# Nanobody variants against a Bacillales 2Fe-2S ferredoxin-type domain-containing protein

The target is a 2Fe-2S ferredoxin-type domain-containing protein from Bacillales, possibly a single domain of it.

Target sequence: MGKFNIHVQPDNRTIESKEGNSILDIASQNGVKIKVGCKGGGCGICKIQVLEGEVERGITSRSVLSLEEIEQGYALSCKAEPKSDVVITYNRK

Starting nanobody, numbered sequentially along the chain: QVQLVESGGGLVQAGGSLRLSCAASGSSGKLIIVGWYRQAPGKQRELVAVIIRGRPPEYADSVEGRSTISSDNAKNTVYLQLSSLKPEDTAVYYCNALYRDYDNPGRYEQYWGQGTQVTVSS

The predicted pose of the binder on its target:
């Protein structure tokens, strides 16, 4: 059972993943306020940047999450699950 | 295992400068994040400055323009230069570091120092 730490920066919050939960689910359960949109991966509001580590991104629209964004570490937190400990940042405004 | 030891704190007059040092001893893995945080009495700990590997330094608004974070990899030491110090900068300053574990590369280990007191008198 993969439990991984999600290190949220620059907030310096560490939250623990749960099997089958997206990063957005874990963040909301722990008071990390990532903006929420459609939760289906169609709107991009929940976008985060994975600075270190690996995630499973799930199925998302290329118009919401381009190949260039994926290469730069972007993921949709509503779809993404960690495959290792990760370091993330998100839009706090 | 890593130990972080802060130094360079002390009493300083307003308008003065200090350089804080955070020396790392031991080995845990590849350094990914290093930063400085501070906590004044009765307040929550807050960011001062952070370096995430591969990215420019980030600074809290309260110290931007008055602080510089830097590192010396040969000495395993991170510095925080504070200038134009104000009484509101009085706090315990903590070093924080995150390492990617050499033996378990899917795992990261976080360490905090014990803190160094900075007191700015008017």
């Amino acid at each position: 059972m993969g439990k991984f730490n999600i290190h949220v920066q620059p907030d310096n919050r560490t939250i623990e993943s749960k099997e089958g939960n997206s990063i957005l689910d874990i963040a909301s359960q722990n008071g990390v306020k990532i903006k929420v949109g459609c939760k289906g991966g169609g709107c991009g509001i929940c976008k985060i940047q994975v600075l270190e580590g690996e995630v499973e991104r799930g199925i998302t629209s290329r118009s919401v999450l381009s190949l260039e964004e994926i290469e730069q570490g972007y993921a949709l937190s509503c779809k993404a699950e960690p495959k290792s400990d990760v370091v993330i940042t998100y839009n706090r405004k | 295992q890593v130990q972080l030891v802060e130094s360079g704190g002390g009493l300083v007059q307003a308008g003065g400068s200090l350089r804080l040092s955070c020396a790392a001893s031991g080995s845990s893995g590849k350094l990914i994040i290093v930063g400085w945080y501070r906590q004044a009495p009765g307040k929550q700990r807050e960011l001062v400055a952070v370096i995430i590997r591969g990215r420019p330094p980030e600074y809290a608004d309260s110290v931007e323009g008055r602080s510089t974070i830097s590192s010396d990899n040969a000495k395993n030491t991170v510095y925080l230069q504070l200038s134009s110090l104000k009484p509101e900068d009085t706090a315990v300053y903590y070093c924080n570091a995150l390492y990617r574990d050499y033996d378990n590369p899917g795992r990261y280990e976080q360490y905090w120092g014990q803190g160094t007191q900075v007191t700015v008198s008017s």

All structures and binding effects described here are computed, and none is measured.

## 1. Positions 52, 98 and 107

The first variant changes nanobody Ile52 to Val, Leu98 to Phe and Arg107 to Asn. Ile52, in CDR2, rests against target Gln9, and Leu98, in CDR3, against target His7. Arg107, also in CDR3, forms a salt bridge with target Asp85, hydrogen-bonds to the Lys3 backbone and touches Phe4.

The variant comes out far behind the starting sequence in the prediction. No reliable binding arrangement emerges, so the three effects cannot be separated.

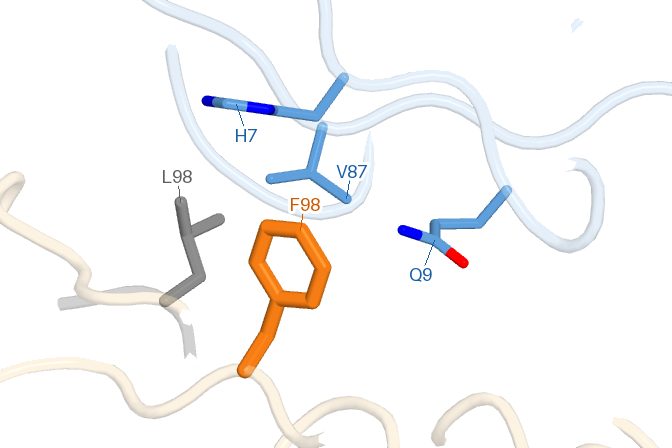
Leu98 to Phe near target His7, Gln9 and Val87, with the old side chain gray, the new one orange and target residues blue. Only one of the repeated predictions is pictured each time, with dashes for its possible hydrogen bonds; the text follows the consensus of the predictions, so the two can differ.

## 2. Positions 33, 108 and 110

Nanobody Ile33 changes to Tyr, Tyr108 to Trp and Gln110 to Tyr. Ile33, in CDR1, contacts target Gln9 and Val87. In CDR3, Tyr108 lies against target Glu52 and Asp85 and hydrogen-bonds to the Gly53 backbone, while its own backbone bonds to Asp85. Gln110 only grazes target Asn12 and Thr14.

These changes are predicted to be very harmful, and the nanobody's placement becomes uncertain. All three add bulk, which may crowd the interface.

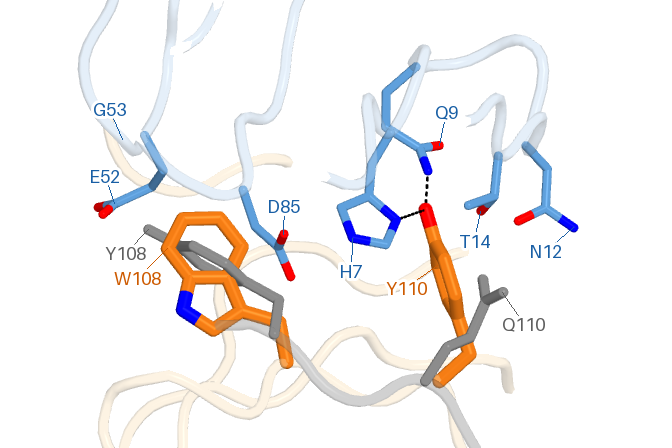
Tyr108 to Trp and Gln110 to Tyr, with target His7, Asn12, Glu52 and Asp85.

## 3. Positions 33, 50 and 108

Here nanobody Ile33 changes to Asn, Val50 to Trp and Tyr108 to Arg. Ile33 and Tyr108 meet target Val87 and Glu52, respectively, while Val50, in CDR2, brushes target Gln9 and Pro10.

The prediction puts this variant far behind, without a dependable complex. Arginine might seem suited to the target's nearby acids, but it gives up a flat ring, and Trp50 may not fit.

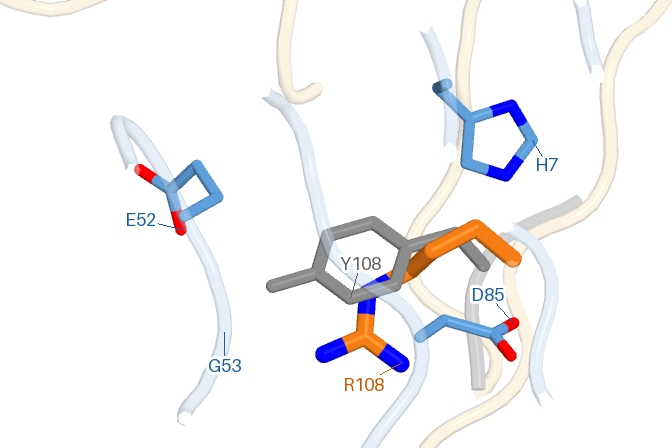
Tyr108 to Arg, overlaid on the parent's pose, with target His7, Glu52, Gly53 and Asp85.

## 4. Positions 33, 55 and 108

This variant changes nanobody Ile33 to Thr, Arg55 to Asp and Tyr108 to Gly. Arg55, in CDR2, leans on target Leu51, between the patches met by Ile33 (target Gln9 and Val87) and Tyr108 (target Glu52 and Asp85) in sequence.

It comes out behind in the prediction, and its docking is unresolved. Each change shortens a contacting side chain, so lost packing is a plausible cause.

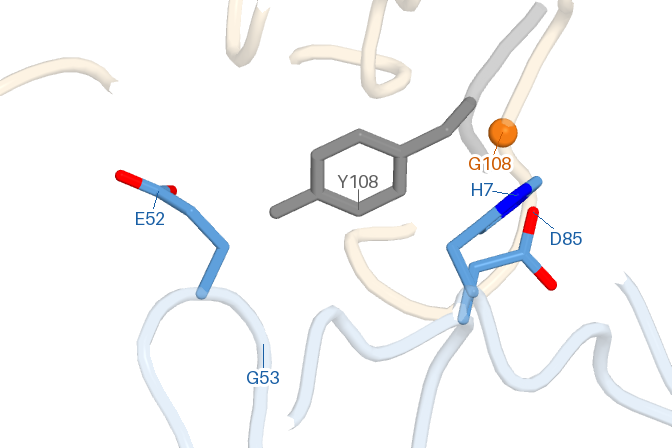
Tyr108 to Gly, overlaid on the parent's pose, with target His7, Glu52, Gly53 and Asp85.

## 5. Positions 106, 107 and 108

Nanobody Gly106 changes to Val, Arg107 to Leu and Tyr108 to Lys. All three CDR3 residues engage target Asp85, Gly106 through a hydrogen bond between backbones.

The combination is predicted to be strongly harmful, and no trustworthy arrangement is found. Removing the ring and a flexible glycine may disturb this stretch of loop. The parent sequence is still the starting one.

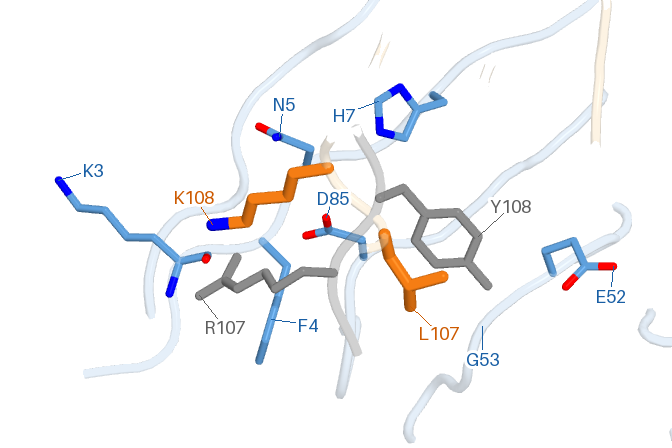
Arg107 to Leu and Tyr108 to Lys, overlaid on the parent's pose, with target Lys3, Phe4, Glu52 and Asp85.

## 6. Positions 32 and 108

Nanobody Ile32 changes to Val and Tyr108 to Phe. Both old residues contact target Glu52, Ile32 from CDR1, and Tyr108 also bonds to the target's Gly53 backbone.

This variant comes out ahead in the prediction and becomes the parent sequence. Val32 still meets target Glu52. Phe108 loses the Gly53 bond but keeps its other contacts and adds target His7, Val86 and Val87. Without the hydroxyl, the ring probably settles better on this partly nonpolar strand surface, although Val32 may share the credit.

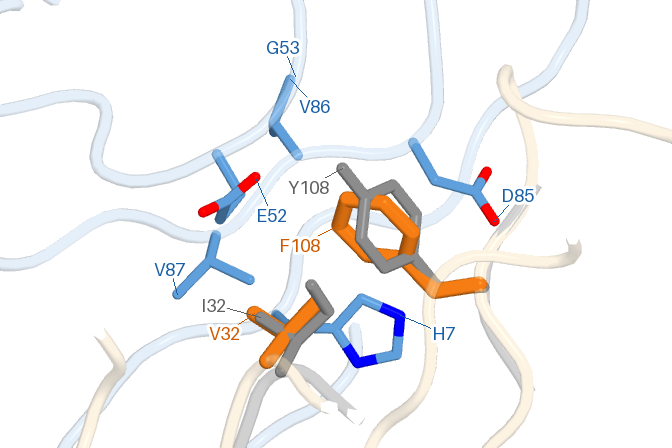
Tyr108 to Phe and Ile32 to Val, with target His7, Glu52, Asp85, Val86 and Val87.

## 7. Positions 32, 98 and 107

The changes are nanobody Val32 to Tyr, Leu98 to Lys and Arg107 to Gly. These residues contact target Glu52, His7 and Asp85, respectively.

A large setback is predicted, with the variant far behind and no settled binding mode. A charge replacing Leu98 and a bulky ring at 32 could each disrupt close packing.

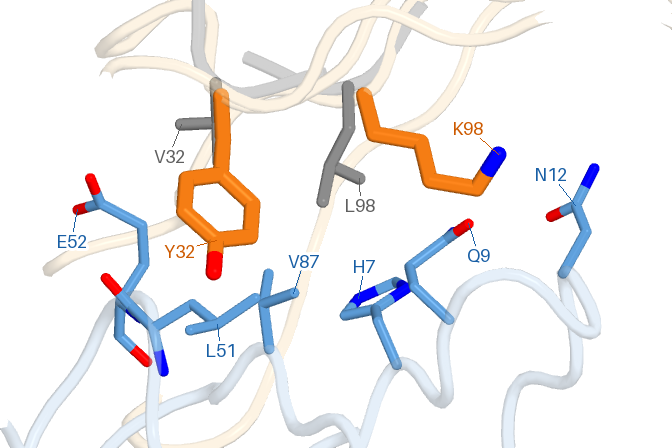
Val32 to Tyr and Leu98 to Lys, overlaid on the parent's pose, with target His7, Glu52 and Val87.

## 8. Positions 33, 96 and 110

Nanobody Ile33 changes to Leu, Asn96 to Ile and Gln110 to Leu. Ile33 touches target Gln9 and Val87. Asn96, in CDR3, hydrogen-bonds to target Asn12, which Gln110 skims.

The set is predicted to be harmful. Leu33 keeps target Gln9 but loses Val87, and Ile96 and Leu110 hardly reach Asn12. Framework Tyr37 gains a bond to the target's Pro10 backbone. Nonpolar side chains may be poor partners for the Asn12 amide.

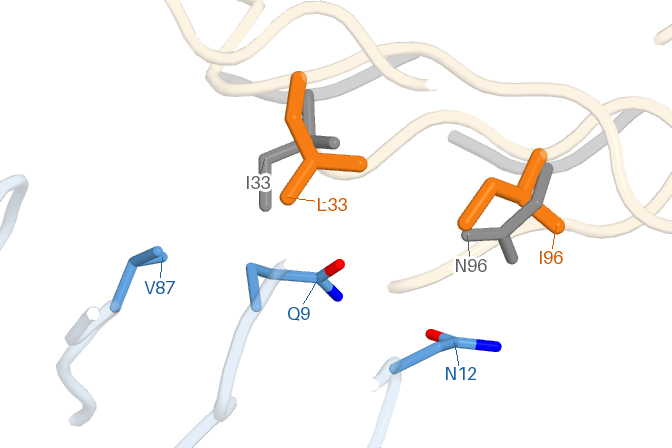
Ile33 to Leu and Asn96 to Ile, with target Gln9, Asn12 and Val87.

## 9. Positions 53, 106 and 108

This variant changes nanobody Arg53 to Ser, Gly106 to His and Phe108 to Lys. Arg53, in CDR2, forms a salt bridge with target Glu52. Gly106 bonds to the target's Asp85 backbone, and Phe108 covers the patch around target Val87.

It falls far behind in the prediction and cannot be placed with confidence. Lysine is probably a poor substitute for a ring beside the target's valines.

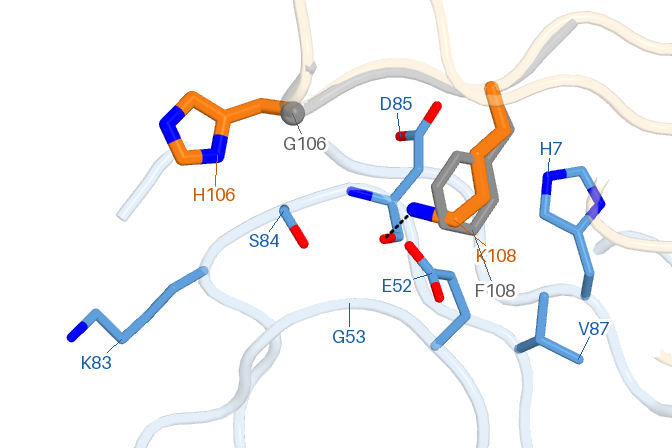
Phe108 to Lys and Gly106 to His, with target His7, Glu52, Asp85 and Val87.

## 10. Positions 33, 103 and 110

Nanobody Ile33 changes to Ser, Asp103 to Tyr and Gln110 to Glu. Ile33 meets target Gln9 and Val87, Gln110 lightly touches target Asn12 and Thr14, and Asp103, in CDR3, has no lasting partner.

The changes are predicted to be harmless but bring no gain, and they are not kept. Ser33 and Tyr103 make no consistent contact, Glu110 grazes target Asn12, and nanobody Asn96 loses its bond to that residue. Neither this bond nor the packing at 33 seems indispensable.

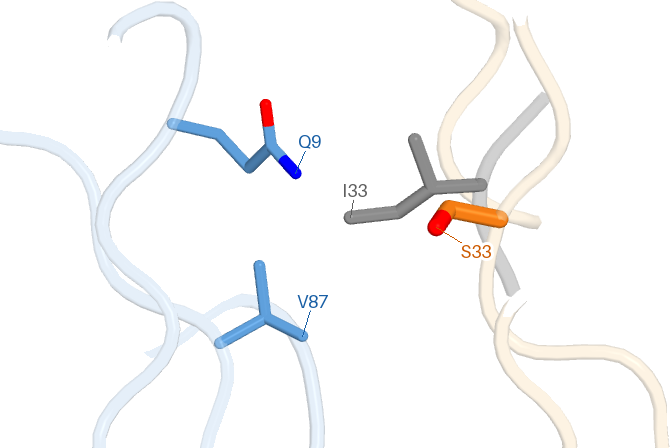
Ile33 to Ser, with target Gln9 and Val87.

## 11. Positions 52, 53 and 108

Nanobody Ile52 changes to Phe, Arg53 to Lys and Phe108 to Asp. In the parent sequence, Ile52 contacts target Gln9 and Leu51, Arg53 pairs with target Glu52, and Phe108 lies against target Glu52, Asp85 and the valines.

The variant is predicted to be very harmful, and the nanobody docks differently. Phe52 meets target Ile70, Lys53 has no partner, and Asp108 sits near the like-charged target Glu68. Repulsion between Asp108 and the original site's acids may contribute to the move.

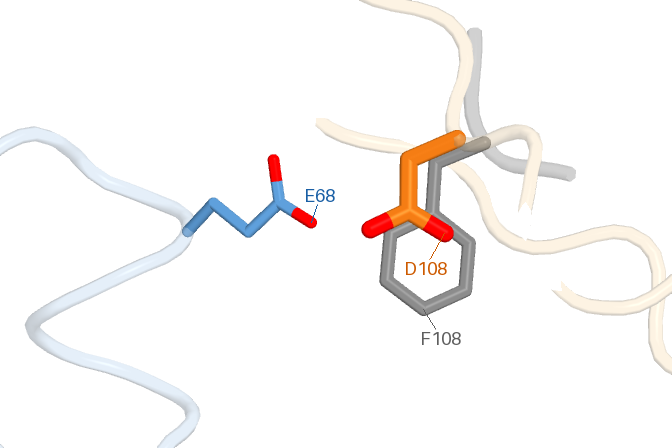
Phe108 to Asp, with the parent nanobody overlaid on the new pose, near target Glu68.

## 12. Positions 50 and 108

Here nanobody Val50 changes to Leu and Phe108 to Asn. Val50 brushes target Gln9 and Pro10, while Phe108 reaches target His7, Glu52, Asp85, Val86 and Val87.

The pair comes out behind in the prediction. Asn108 hydrogen-bonds to target Glu52 and retains His7 and Asp85, but loses both valines. Leu50 just reaches target Gln9, and the Asn96 bond to target Asn12 disappears. The new hydrogen bond apparently does not replace the nonpolar contact.

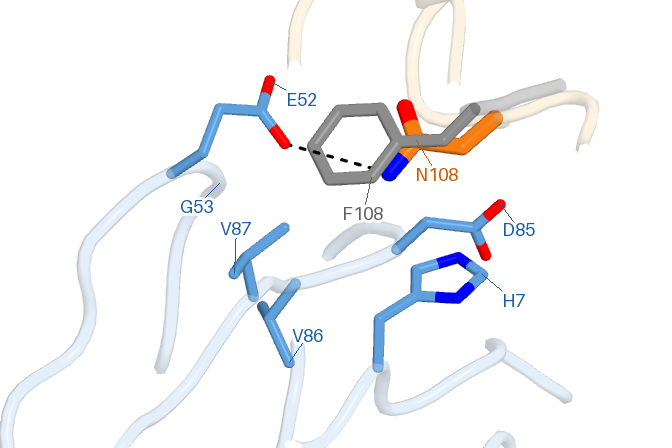
Phe108 to Asn, with target His7, Glu52, Asp85, Val86 and Val87.

## 13. Positions 50, 53 and 108

Nanobody Val50 changes to Ile, Arg53 to Tyr and Phe108 to Met. At stake are a light touch on target Gln9 and Pro10, a salt bridge to target Glu52, and the ring's broad contact.

This variant comes out level in the prediction, and the parent sequence stays. Met108 loses target His7 but holds both valines, suggesting that nonpolar coverage matters more than aromaticity. Ile50 remains marginal, Tyr53 is unpaired, and the Asn96 bond is lost. Nanobody Lys30 gains a salt bridge to target Glu52 and Arg100 presses against it, perhaps compensating for Arg53.

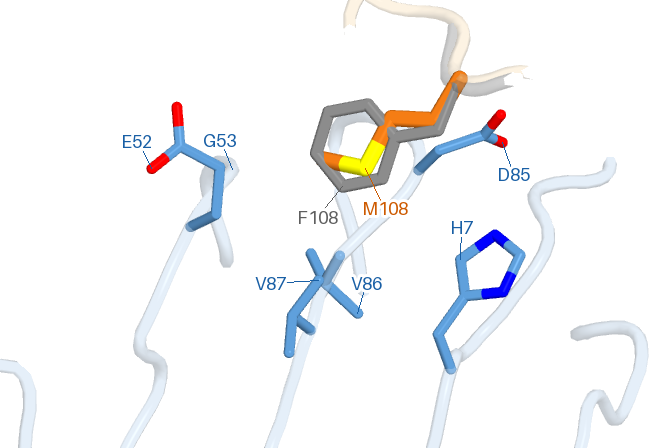
Phe108 to Met, with target His7, Glu52, Asp85, Val86 and Val87.

## 14. Positions 32, 98 and 108

The changes are nanobody Val32 to Gly, Leu98 to Arg and Phe108 back to Tyr. Val32 contacts target Glu52, Leu98 contacts target His7, and Phe108 touches both.

Together they are predicted to be severely harmful, leaving the complex ill-defined. The starting sequence docks with Tyr108, so suspicion falls mainly on the missing side chain at 32 and the charge at 98.

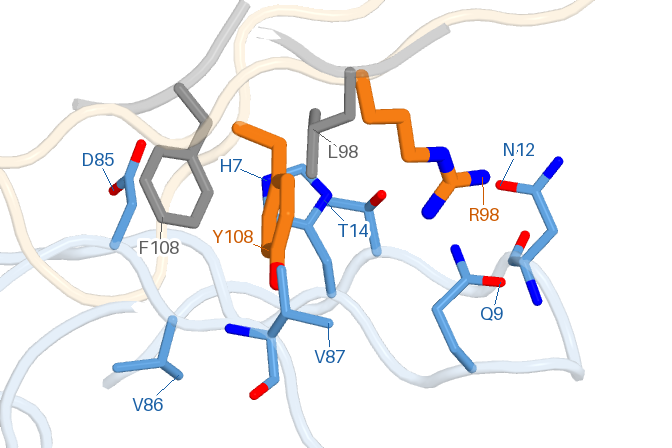
Phe108 to Tyr and Leu98 to Arg, overlaid on the parent's pose, with target His7, Gln9, Asp85 and Val87.

## 15. Positions 33, 52 and 110

Nanobody Ile33 changes to Val, Ile52 to Leu and Gln110 to Ser. Both isoleucines contact target Gln9, with Ile33 also reaching Val87 and Ile52 reaching Leu51. Gln110 skims target Asn12 and Thr14.

The changes are predicted to be helpful, and all three enter the parent sequence. Val33 and Leu52 preserve the same contacts, while Ser110 stays clear of the target. Nanobody Lys30 gains a salt bridge to target Glu52, and Arg100 packs against it. Small adjustments in shape may let the loops seat better.

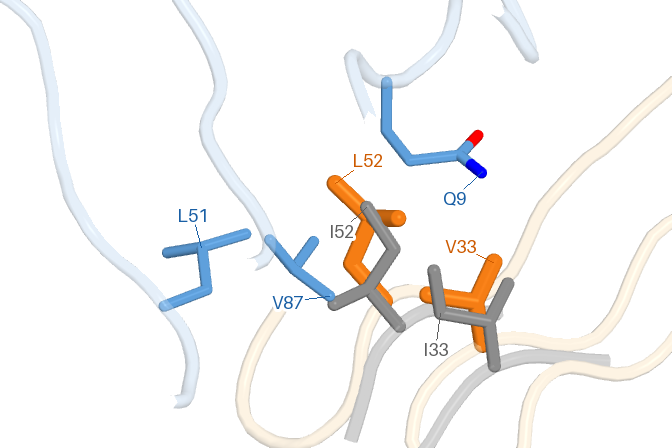
Ile52 to Leu and Ile33 to Val, with target Gln9, Leu51 and Val87.

## 16. Positions 101, 105 and 107

In CDR3, nanobody Asp101 changes to Ser, Pro105 to Tyr and Arg107 to Asn. The first two have no regular partners, whereas Arg107 engages target Lys3, Phe4 and Asp85.

The variant comes out ahead in the prediction and is carried forward. None of the new residues contacts the target consistently. Nanobody Lys30 adds packing against target Glu52, but Leu52 loses target Gln9 and Gly106 loses its backbone bond. The contacts do not explain the gain, though Arg107 is evidently dispensable here.

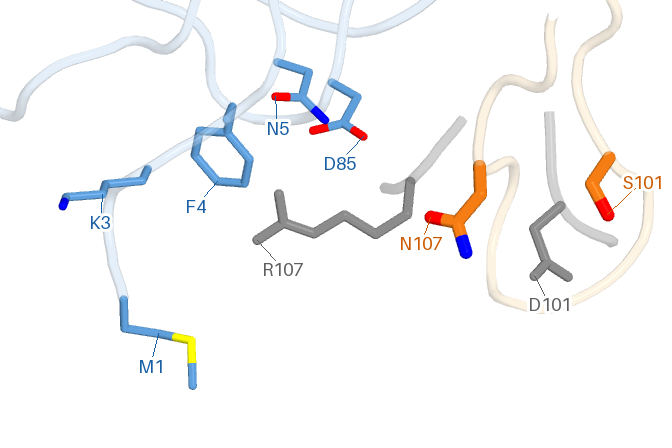
Arg107 to Asn and Asp101 to Ser, with target Lys3, Phe4 and Asp85.

## 17. Positions 52, 53 and 55

In CDR2, nanobody Leu52 changes to Phe, Arg53 to Ser and Arg55 to Gly. Leu52 now contacts target Leu51 and Thr89, and Arg53 grazes target Leu51 and Glu52. Arg55 hydrogen-bonds to target Gln49 and rests on Thr89.

The prediction places this variant far behind. Phe52 adds target Gln9 and Pro10, and nanobody Asp61 pairs with target Lys93, but Ser53 and Gly55 lose contact. Nanobody Lys30 and Leu98 also stop packing against target Glu52 and His7. The larger ring may displace the other loops, compounding the loss of Arg55.

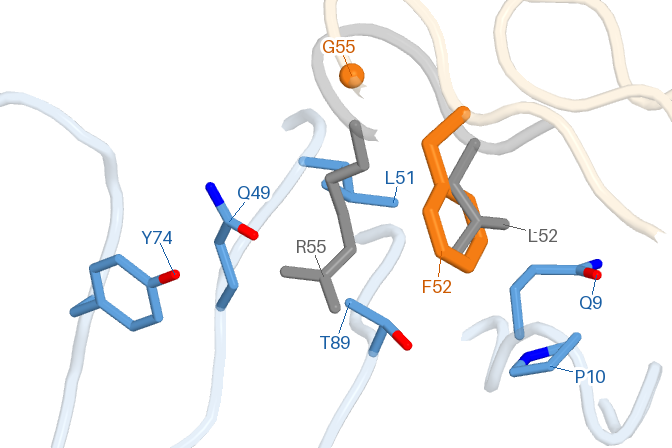
Leu52 to Phe and Arg55 to Gly, with target Gln9, Pro10, Gln49, Leu51 and Thr89.

## 18. Positions 30, 55 and 96

Nanobody Lys30 changes to Pro, Arg55 to Pro and Asn96 to Gly. Lys30, in CDR1, forms a salt bridge with target Glu52, while Arg55 and Asn96 hydrogen-bond to target Gln49 and Asn12.

These changes are predicted to be highly harmful. Neither proline engages the target, and Gly96 scarcely meets Asn12. Nanobody Val32 loses target Glu52 and Val87, Leu52 trades target Leu51 for Gln9, and Arg53 moves onto Leu51. Losing three polar links probably lets the interface shift, and the prolines may also strain the loops.

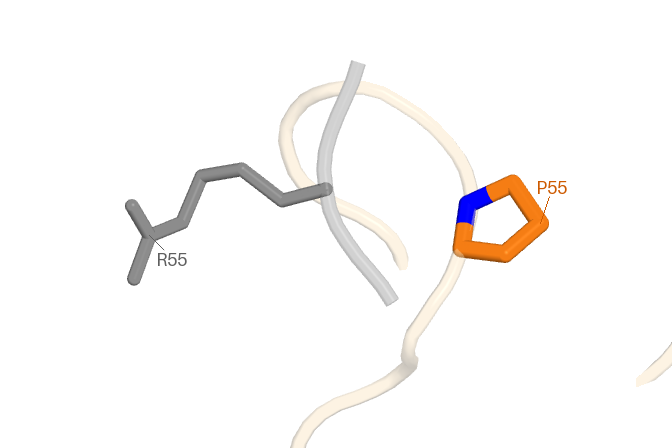
Arg55 to Pro, with the parent nanobody overlaid on the new pose and no target residue close enough to draw.

## The best design and what the target favors

Variant 16 is the best overall, far ahead of the start in the prediction and with a confidently modelled interface. It carries Val32, Val33, Leu52, Ser101, Tyr105, Asn107, Phe108 and Ser110.

Final sequence: QVQLVESGGGLVQAGGSLRLSCAASGSSGKLVVVGWYRQAPGKQRELVAVILRGRPPEYADSVEGRSTISSDNAKNTVYLQLSSLKPEDTAVYYCNALYRSYDNYGNFESYWGQGTQVTVSS

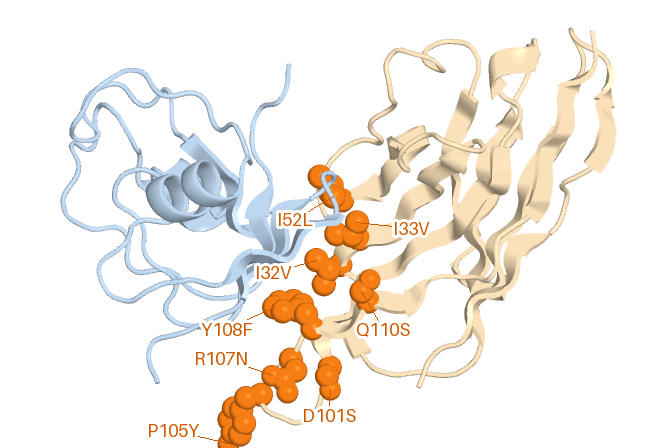
The final complex, with the target pale blue, the nanobody pale orange and side chains that differ from the start as orange spheres.

The predictions favor nonpolar coverage of the target's strands. Nanobody position 108 suits Phe, or possibly Met, against target Val86 and Val87. Leu98 covers target His7 and Val87, Val32 and Val33 fit against target Val87 and Gln9, and Leu52 meets target Leu51 and Thr89.

Polar partners complete the modelled interface. Nanobody Lys30 and Arg100 pair with target Glu52, and Arg55 bonds to target Gln49. Tyr37 and Asn96 hydrogen-bond to target Asn12, with framework Trp112 alongside. The salt bridges from nanobody Arg53 and Arg107 appear optional.

The predictions disfavor charged or small side chains at nanobody position 108, aromatic bulk at 32, 33 or 52, and replacement of Leu98 or Arg55. Because every variant combines changes, these preferences remain inferences.